The target is a DUF2383 domain-containing protein.

Target sequence: MIKIKTLNTDISIHVLRKLLEINHNRIDVYKTAFNGTRYKDLKTFFTGCIKTSQKCNVELENEVQQLDGDILNNFSVTGKIFTFWMIINVALSNYGRKRILDYCKYGEEIVKKAYHKVLQKKNSKNITIKQIKIITKQQGLMESDHKNVSYLRDNSV

Starting binder sequence: MTKEELLEKLKALRARYTDPKVLKAIDDFYEQVADDGDDYTEKEYESMYKHHAPAIEILDKQEKAKQ

This is the structural model for those sequences.
């Protein structure tokens, strides 16, 4: 089947690539954090988030490929979401447990906002019903991770 | 704080540094805030500054340690 690329297809690819970039940066930051912490519960949290973002990106990559879009290999140069994750990475490399969790919660709020923006009516008109269902499911997984980090933060002395 | 208050605080923050990597980090964040719509609450803008300013200071110290 030959896929026809249109202006709406290009906008759809752009939307999906923004979520791919967020998840890719999240994976990279949390892999570094995993290696840099000795707290086993933080390692468990980071592992769960990494697995979630890896699964999300498989789904998003499949959708980009079905739209005949290229998968970007270098996310670090593409956008302002990188700037947020760079700041979080600096914090995770330098702070103790309580502040690490505060910055993780901040990072999860950025992810949550990004998913919310994609699903707003003004933006969701450019993606398919299938893609809305995929992204809505991923949003739910991100809300679960946000609850987990909030619990860890609130129970840290 | 409002969006405009955050942007002014980022200008003031920028004036405290000289390292090009630190200035780029502040400028990229400034542009992201300026180019986004007004869809953040005042508490969210306050949270942005609260998290970014201390991390910028650490980035600056890290860059100075390389000199």
């Amino acid at each position: 089947m030959i896929k026809i690329k249109t202006l709406n297809t290009d906008i759809s690819i752009h939307v999906l690539r923004k979520l791919l970039e967020i998840n890719h940066n999240r994976i990279d930051v949390y892999k570094t954090a995993f290696n840099g912490t000795r707290y086993k519960d933080l390692k468990t949290f980071f592992t769960g988030c990494i697995k979630t973002s890896q699964k999300c990106n498989v789904e998003l990559e499949n959708e980009v490929q079905q739209l005949d879009g290229d998968i970007l290999n270098n996310f670090s140069v593409t956008g302002k979401i990188f700037t947020f994750w760079m700041i979080i990475n600096v914090a995770l490399s330098n702070y103790g447990r309580k502040r690490i969790l505060d910055y993780c919660k901040y990072g999860e709020e950025i992810v949550k906002k990004a998913y919310h923006k994609v699903l707003q009516k003004k933006n969701s008109k450019n993606i398919t019903i299938k893609q809305i269902k995929i992204i809505t499911k991923q949003q739910g997984l991100m809300e679960s991770d946000h609850k987990n980090v909030s619990y860890l933060r609130d129970n840290s002395v | 704080m409002t969006k405009e208050e955050l942007l002014e605080k980022l200008k003031a923050l920028r004036a405290r540094y000289t390292d090009p990597k630190v200035l780029k980090a502040i400028d990229d964040f400034y542009e992201q805030v300026a180019d986004d719509g007004d869809d953040y609450t005042e508490k969210e803008y306050e949270s942005m500054y609260k998290h970014h300013a201390p991390a910028i200071e650490i980035l600056d110290k890290q860059e100075k340690a390389k000199q």

All structures and binding effects described here are predicted by computation, and none has been measured.

The first candidate makes the edits E31F and P54M to the starting binder, the initial template. E31, in helix 2, has no stable target contact, and P54, in helix 3, grazes target Y95 and Y103. Predicted affinity is much lower. M54 rests against target I87 and Y103, but the binder shifts: its F29 and H52 leave target F84, and its H51 loses a backbone hydrogen bond to target Y103. These losses probably outweigh the new packing.

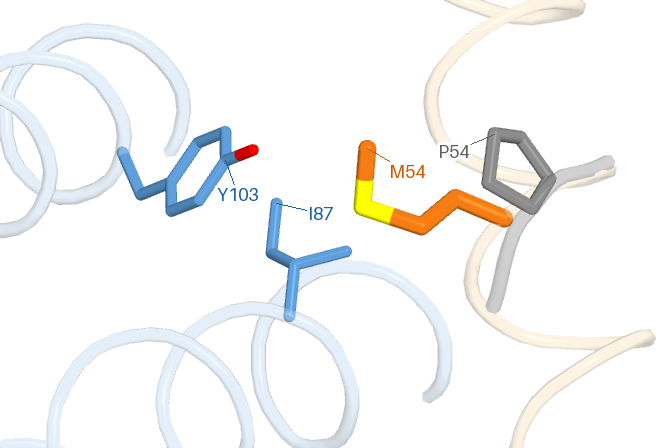
P54M near target I87 and Y103, with the old side chain gray, the new one orange and target residues blue. Throughout, dashed lines are the polar contacts of just the one model drawn; a bond that most other predictions lack is treated as absent in the text.

The second candidate carries F29M and E31D in helix 2, where F29 lies against target F84 and E31 has no lasting partner. Predicted affinity falls sharply. No reliable binding mode emerges, so the loss of an aromatic pairing is only a possible cause.

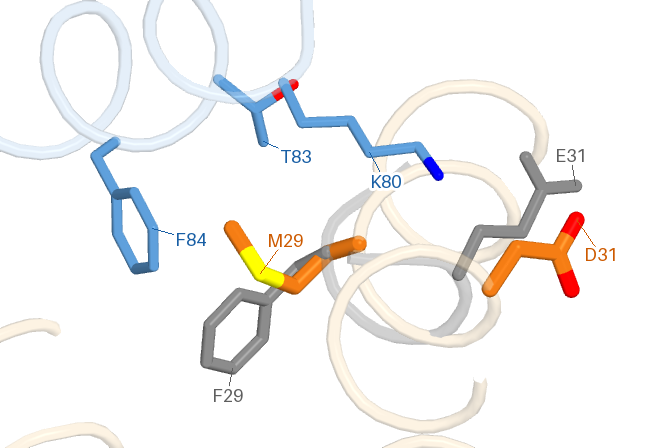
F29M and E31D overlaid on the template's pose, near target K80, T83 and F84.

Next come Y40R and L59K. The binder's loop residue Y40 leans on target K113 and hydrogen-bonds to K117, while its L59, in helix 3, brushes target M86 and V90. The candidate has far lower predicted affinity. R40 scarcely reaches target K113, and K59 holds no contact. Positive charge plausibly suits neither the lysine pair nor the nonpolar patch.

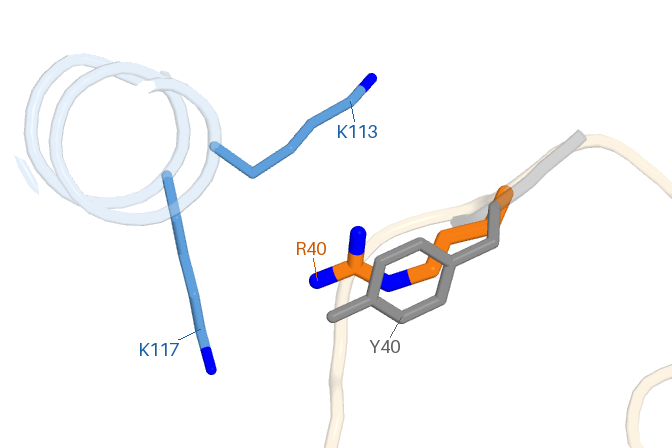
Y40R beside target K113 and K117.

The fourth candidate combines D28Y in helix 2 with A55W in helix 3, replacing residues that touch target T83 and I87, respectively. Predicted affinity is much lower, and the binder cannot be placed with confidence. Tryptophan may be too large for the space alanine occupies, although Y28 also adds bulk.

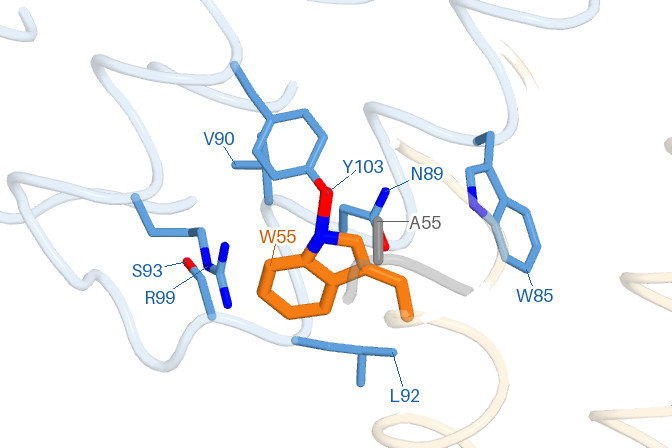
A55W with target residues including W85, V90 and Y103.

Y40S and P54Q replace the binder tyrosine that engages target K113 and K117 and the proline that skims target Y95 and Y103. A large drop in predicted affinity follows. The bound geometry is uncertain, but serine is probably too short to reproduce the tyrosine's contacts.

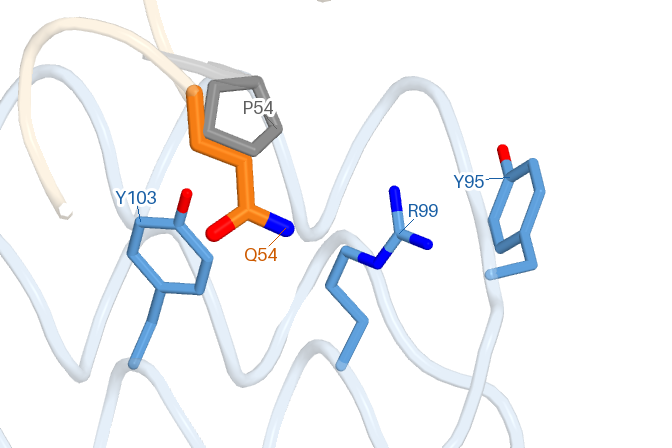
P54Q near target Y95, R99 and Y103.

The sixth candidate alters helix 3 with M48L and H52F. M48 lightly touches target Y106, whereas H52 sits among target F84, I87 and Y106 and hydrogen-bonds to that tyrosine. Predicted affinity is far lower, with no dependable pose. Phenylalanine lacks histidine's ring nitrogens, so the missing hydrogen bond may contribute.

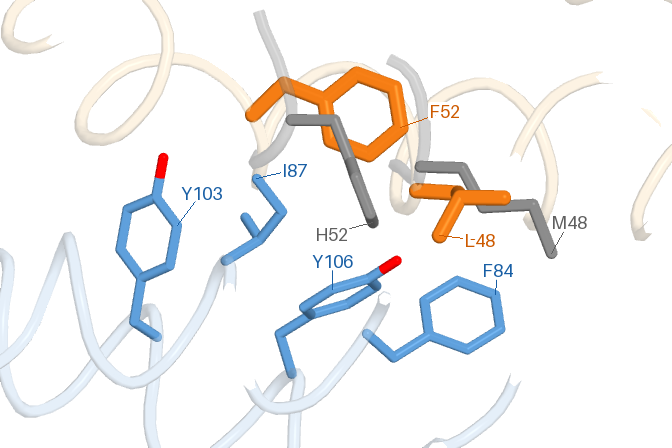
H52F and M48L overlaid on the template's pose, with target F84, I87, Y103 and Y106.

H52Y and A55M change the same binder histidine and the alanine that meets target I87. This pair lowers predicted affinity greatly and leaves the binder's placement unresolved. Both side chains grow, one helical turn apart, and they may crowd the surface around target I87.

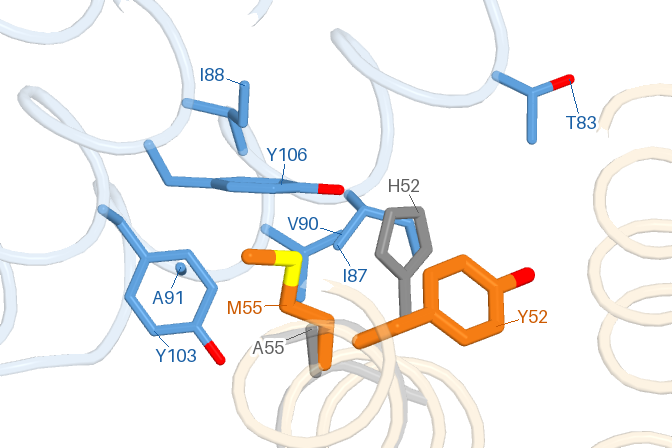
A55M and H52Y overlaid on the template's pose, near target I87, V90, Y103 and Y106.

The eighth candidate has R16K in helix 1 and A34E in helix 2. Neither original residue makes a persistent contact with the target. Predicted affinity is higher, and this candidate becomes the template. The new side chains do not engage the target either, so contacts do not explain the gain.

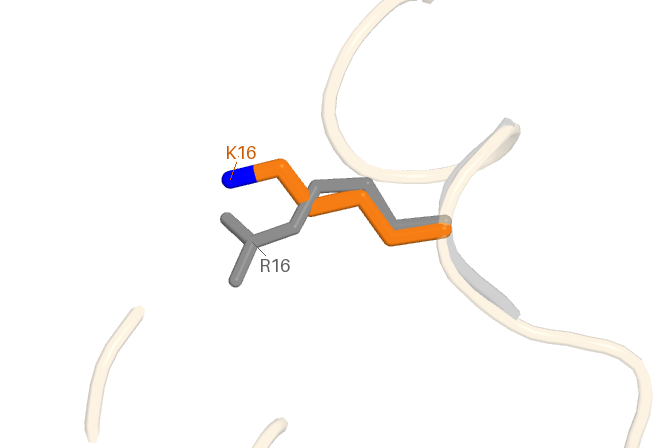
R16K, with no target residue near enough to show.

In the ninth candidate the edits are Q32N and Q62G. Q32, in helix 2, lies against target K80 and F84, and Q62, in helix 3, just reaches target V90 and N94. Predicted affinity is much lower than the template's. N32 only grazes target T83, and G62 has no stable contact. Asparagine may be too short to span target K80 and F84, and glycine may loosen its helix.

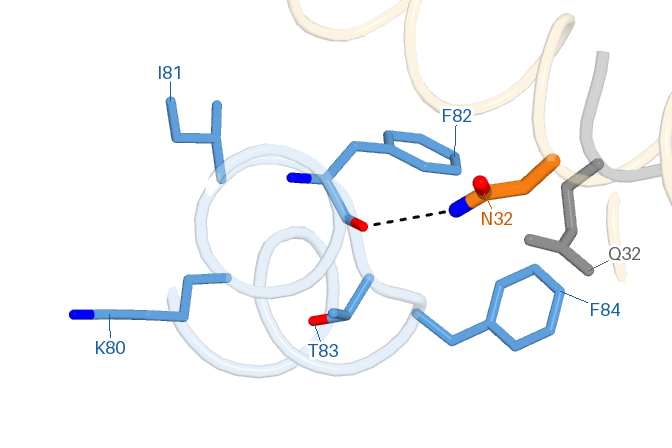
Q32N with target residues K80 through F84.

F29M and D35R replace two helix 2 residues, the ring that meets target F84 and the aspartate that forms a salt bridge with target K80. The result is lower predicted affinity. M29 still contacts target F84, but R35 puts a positive charge close to target K80, and binder D39 loses its packing against target K117. Turning attraction into repulsion is the likelier cause, though the edits are not tested separately.

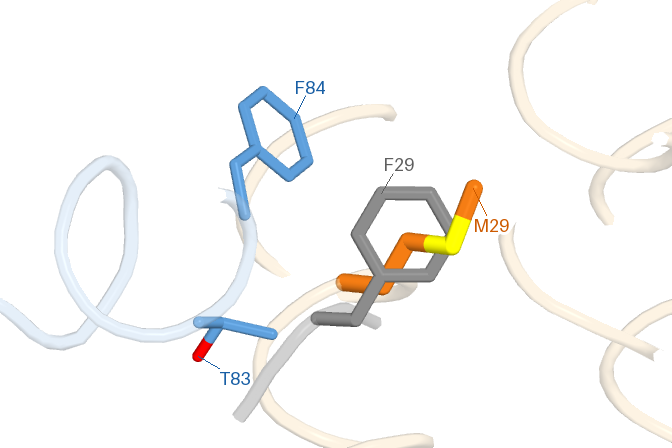
F29M beside target T83 and F84.

The eleventh candidate introduces A25V and E44V. A25, in helix 2, brushes target T83 and M86, and E44, in helix 3, forms a salt bridge with target K113. Predicted affinity drops steeply, and no trustworthy pose is found. Valine cannot pair with a lysine's charge, and its branched side chain is less suited to helices than either original residue. Both effects could matter.

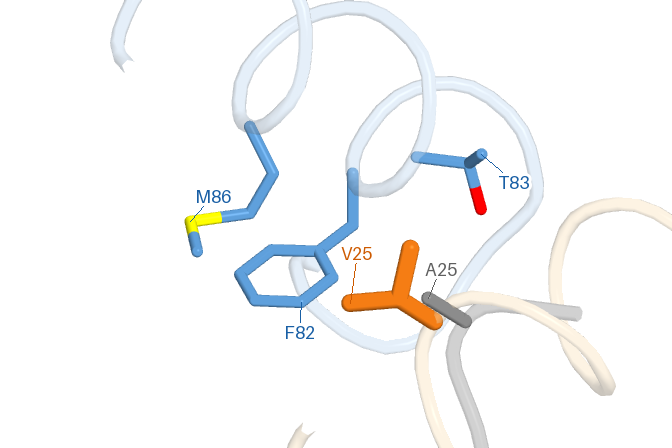
A25V near target F82, T83 and M86.

Q32H and Y49W follow. Binder Q32 rests on target K80 and F84, while Y49, in helix 3, has no regular partner on the target. With both edits predicted affinity is higher, and they enter the template. H32 keeps the packing against target K80 and F84, and W49 makes no lasting contact. A compact polar ring may fit well between a lysine and a phenylalanine, but the partners are unchanged and the gain cannot be assigned to either edit.

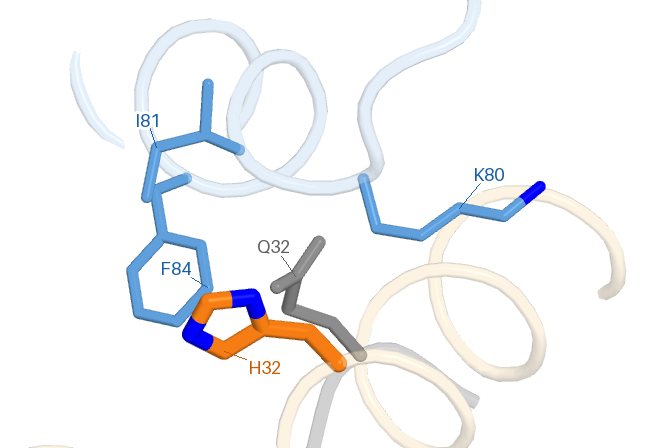
Q32H beside target K80, I81 and F84.

The thirteenth candidate makes the edits H32Y and H52F. H32 touches target K80 and F84, and H52 nestles against target F84, I87 and Y106, with its hydrogen bond to Y106. Predicted affinity is far lower. Y32 retains only target K80, and F52 has no stable contact. Binder A25 also loses a backbone hydrogen bond to target T83, and binder M48 comes away from target F84. The larger rings apparently cannot settle around F84 as the histidines do.

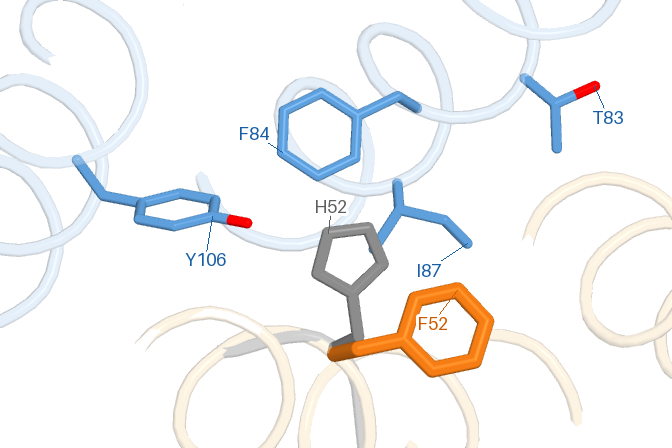
H52F with target T83, F84, I87 and Y106.

H32F and D36F place two phenylalanines in helix 2, replacing the histidine on target K80 and F84 and an aspartate that now only skims target K117. Predicted affinity comes out lower. F32 meets target I110 instead, and F36 lies along target K117. The contacts of binder A25 with target T83 and of binder M48 with target F84 again disappear, suggesting that the new nonpolar packing does not repay the disruption.

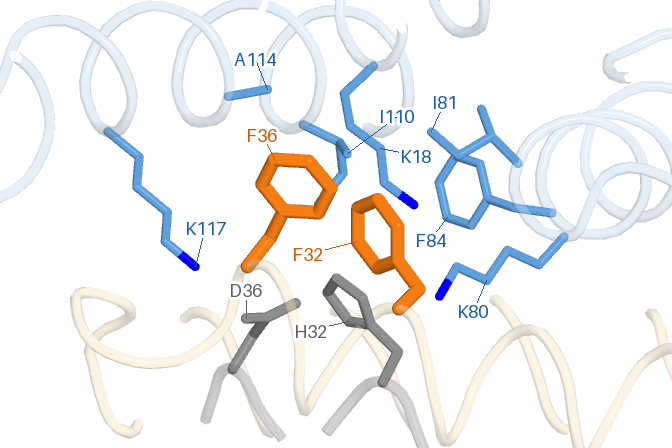
H32F and D36F among target residues including K80, F84, I110 and K117.

The fifteenth candidate pairs D36N with A55E. D36 makes glancing contact with target K117, and A55 sits against target I87. Its predicted affinity is much lower, and its binding mode is undetermined. Placing a larger, charged side chain against isoleucine is probably costly, and removing a negative charge near target K117 may add to the penalty.

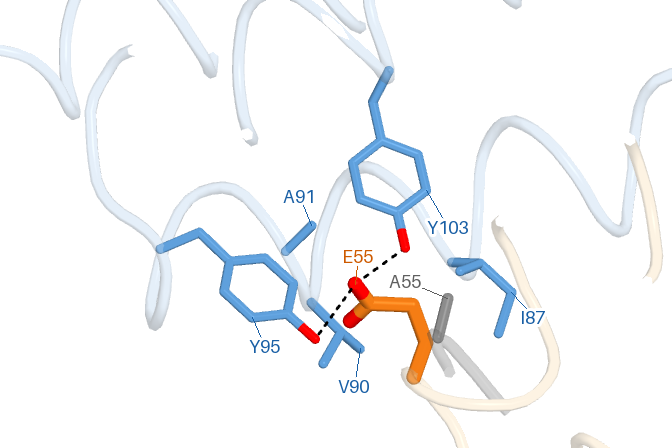
A55E near target I87, V90, A91, Y95 and Y103.

F29L and I58V change the helix 2 residue on target F84 and the helix 3 residue that contacts target V90, N94 and Y95. Predicted affinity is higher, and the template takes both edits. L29 and V58 keep the same partners. Slightly smaller nonpolar side chains may let the helices seat more comfortably, although the contacts do not show which edit helps.

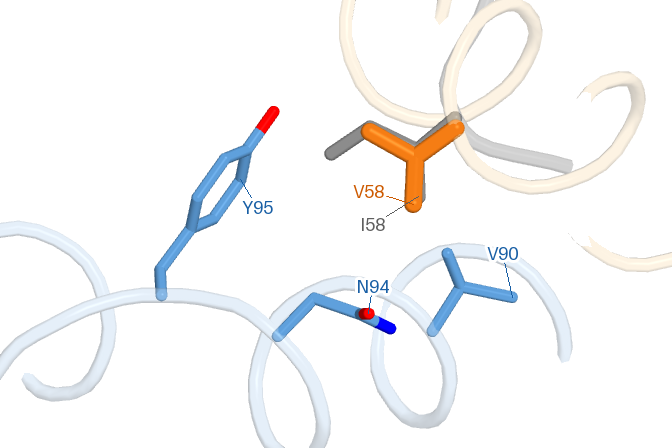
I58V beside target V90, N94 and Y95.

This candidate is the best overall. It carries R16K, F29L, Q32H, A34E, Y49W and I58V, and its predicted affinity is much higher than that of the starting binder.

Final binder sequence: MTKEELLEKLKALRAKYTDPKVLKAIDDLYEHVEDDGDDYTEKEYESMWKHHAPAIEVLDKQEKAKQ

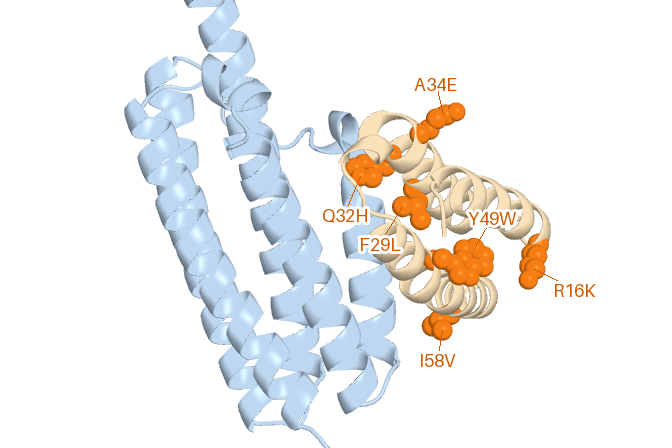
The final complex, with the target pale blue, the binder pale orange and side chains that differ from the start as orange spheres.

For this target, the predictions favor a closely fitted core of modest side chains, bordered by acidic residues. Binder L29, H32, M48 and H52 gather around target F84. The preferred residues are histidine at binder position 52, which also touches target I87 and hydrogen-bonds to Y106, and a small alanine at 55, against target I87 and Y103. Binder H51, never edited, hydrogen-bonds to target D102 and lies against Y103 and Y106. Aliphatic residues at binder positions 58 and 59 cover target V90, while A25 and D28 meet target T83.

At the border, binder E31 and D35 form salt bridges with target K80, binder E44 with target K113, and binder D39 with target K117. The binder's Y40 adds a ring against target K113. The predictions argue against positive charges facing these lysines, bulk or charge at binder position 55, phenylalanine or tyrosine at 32 and 52, and shortened side chains at 31, 32 and 40. Because every candidate carries two edits, each preference at a single position remains an inference.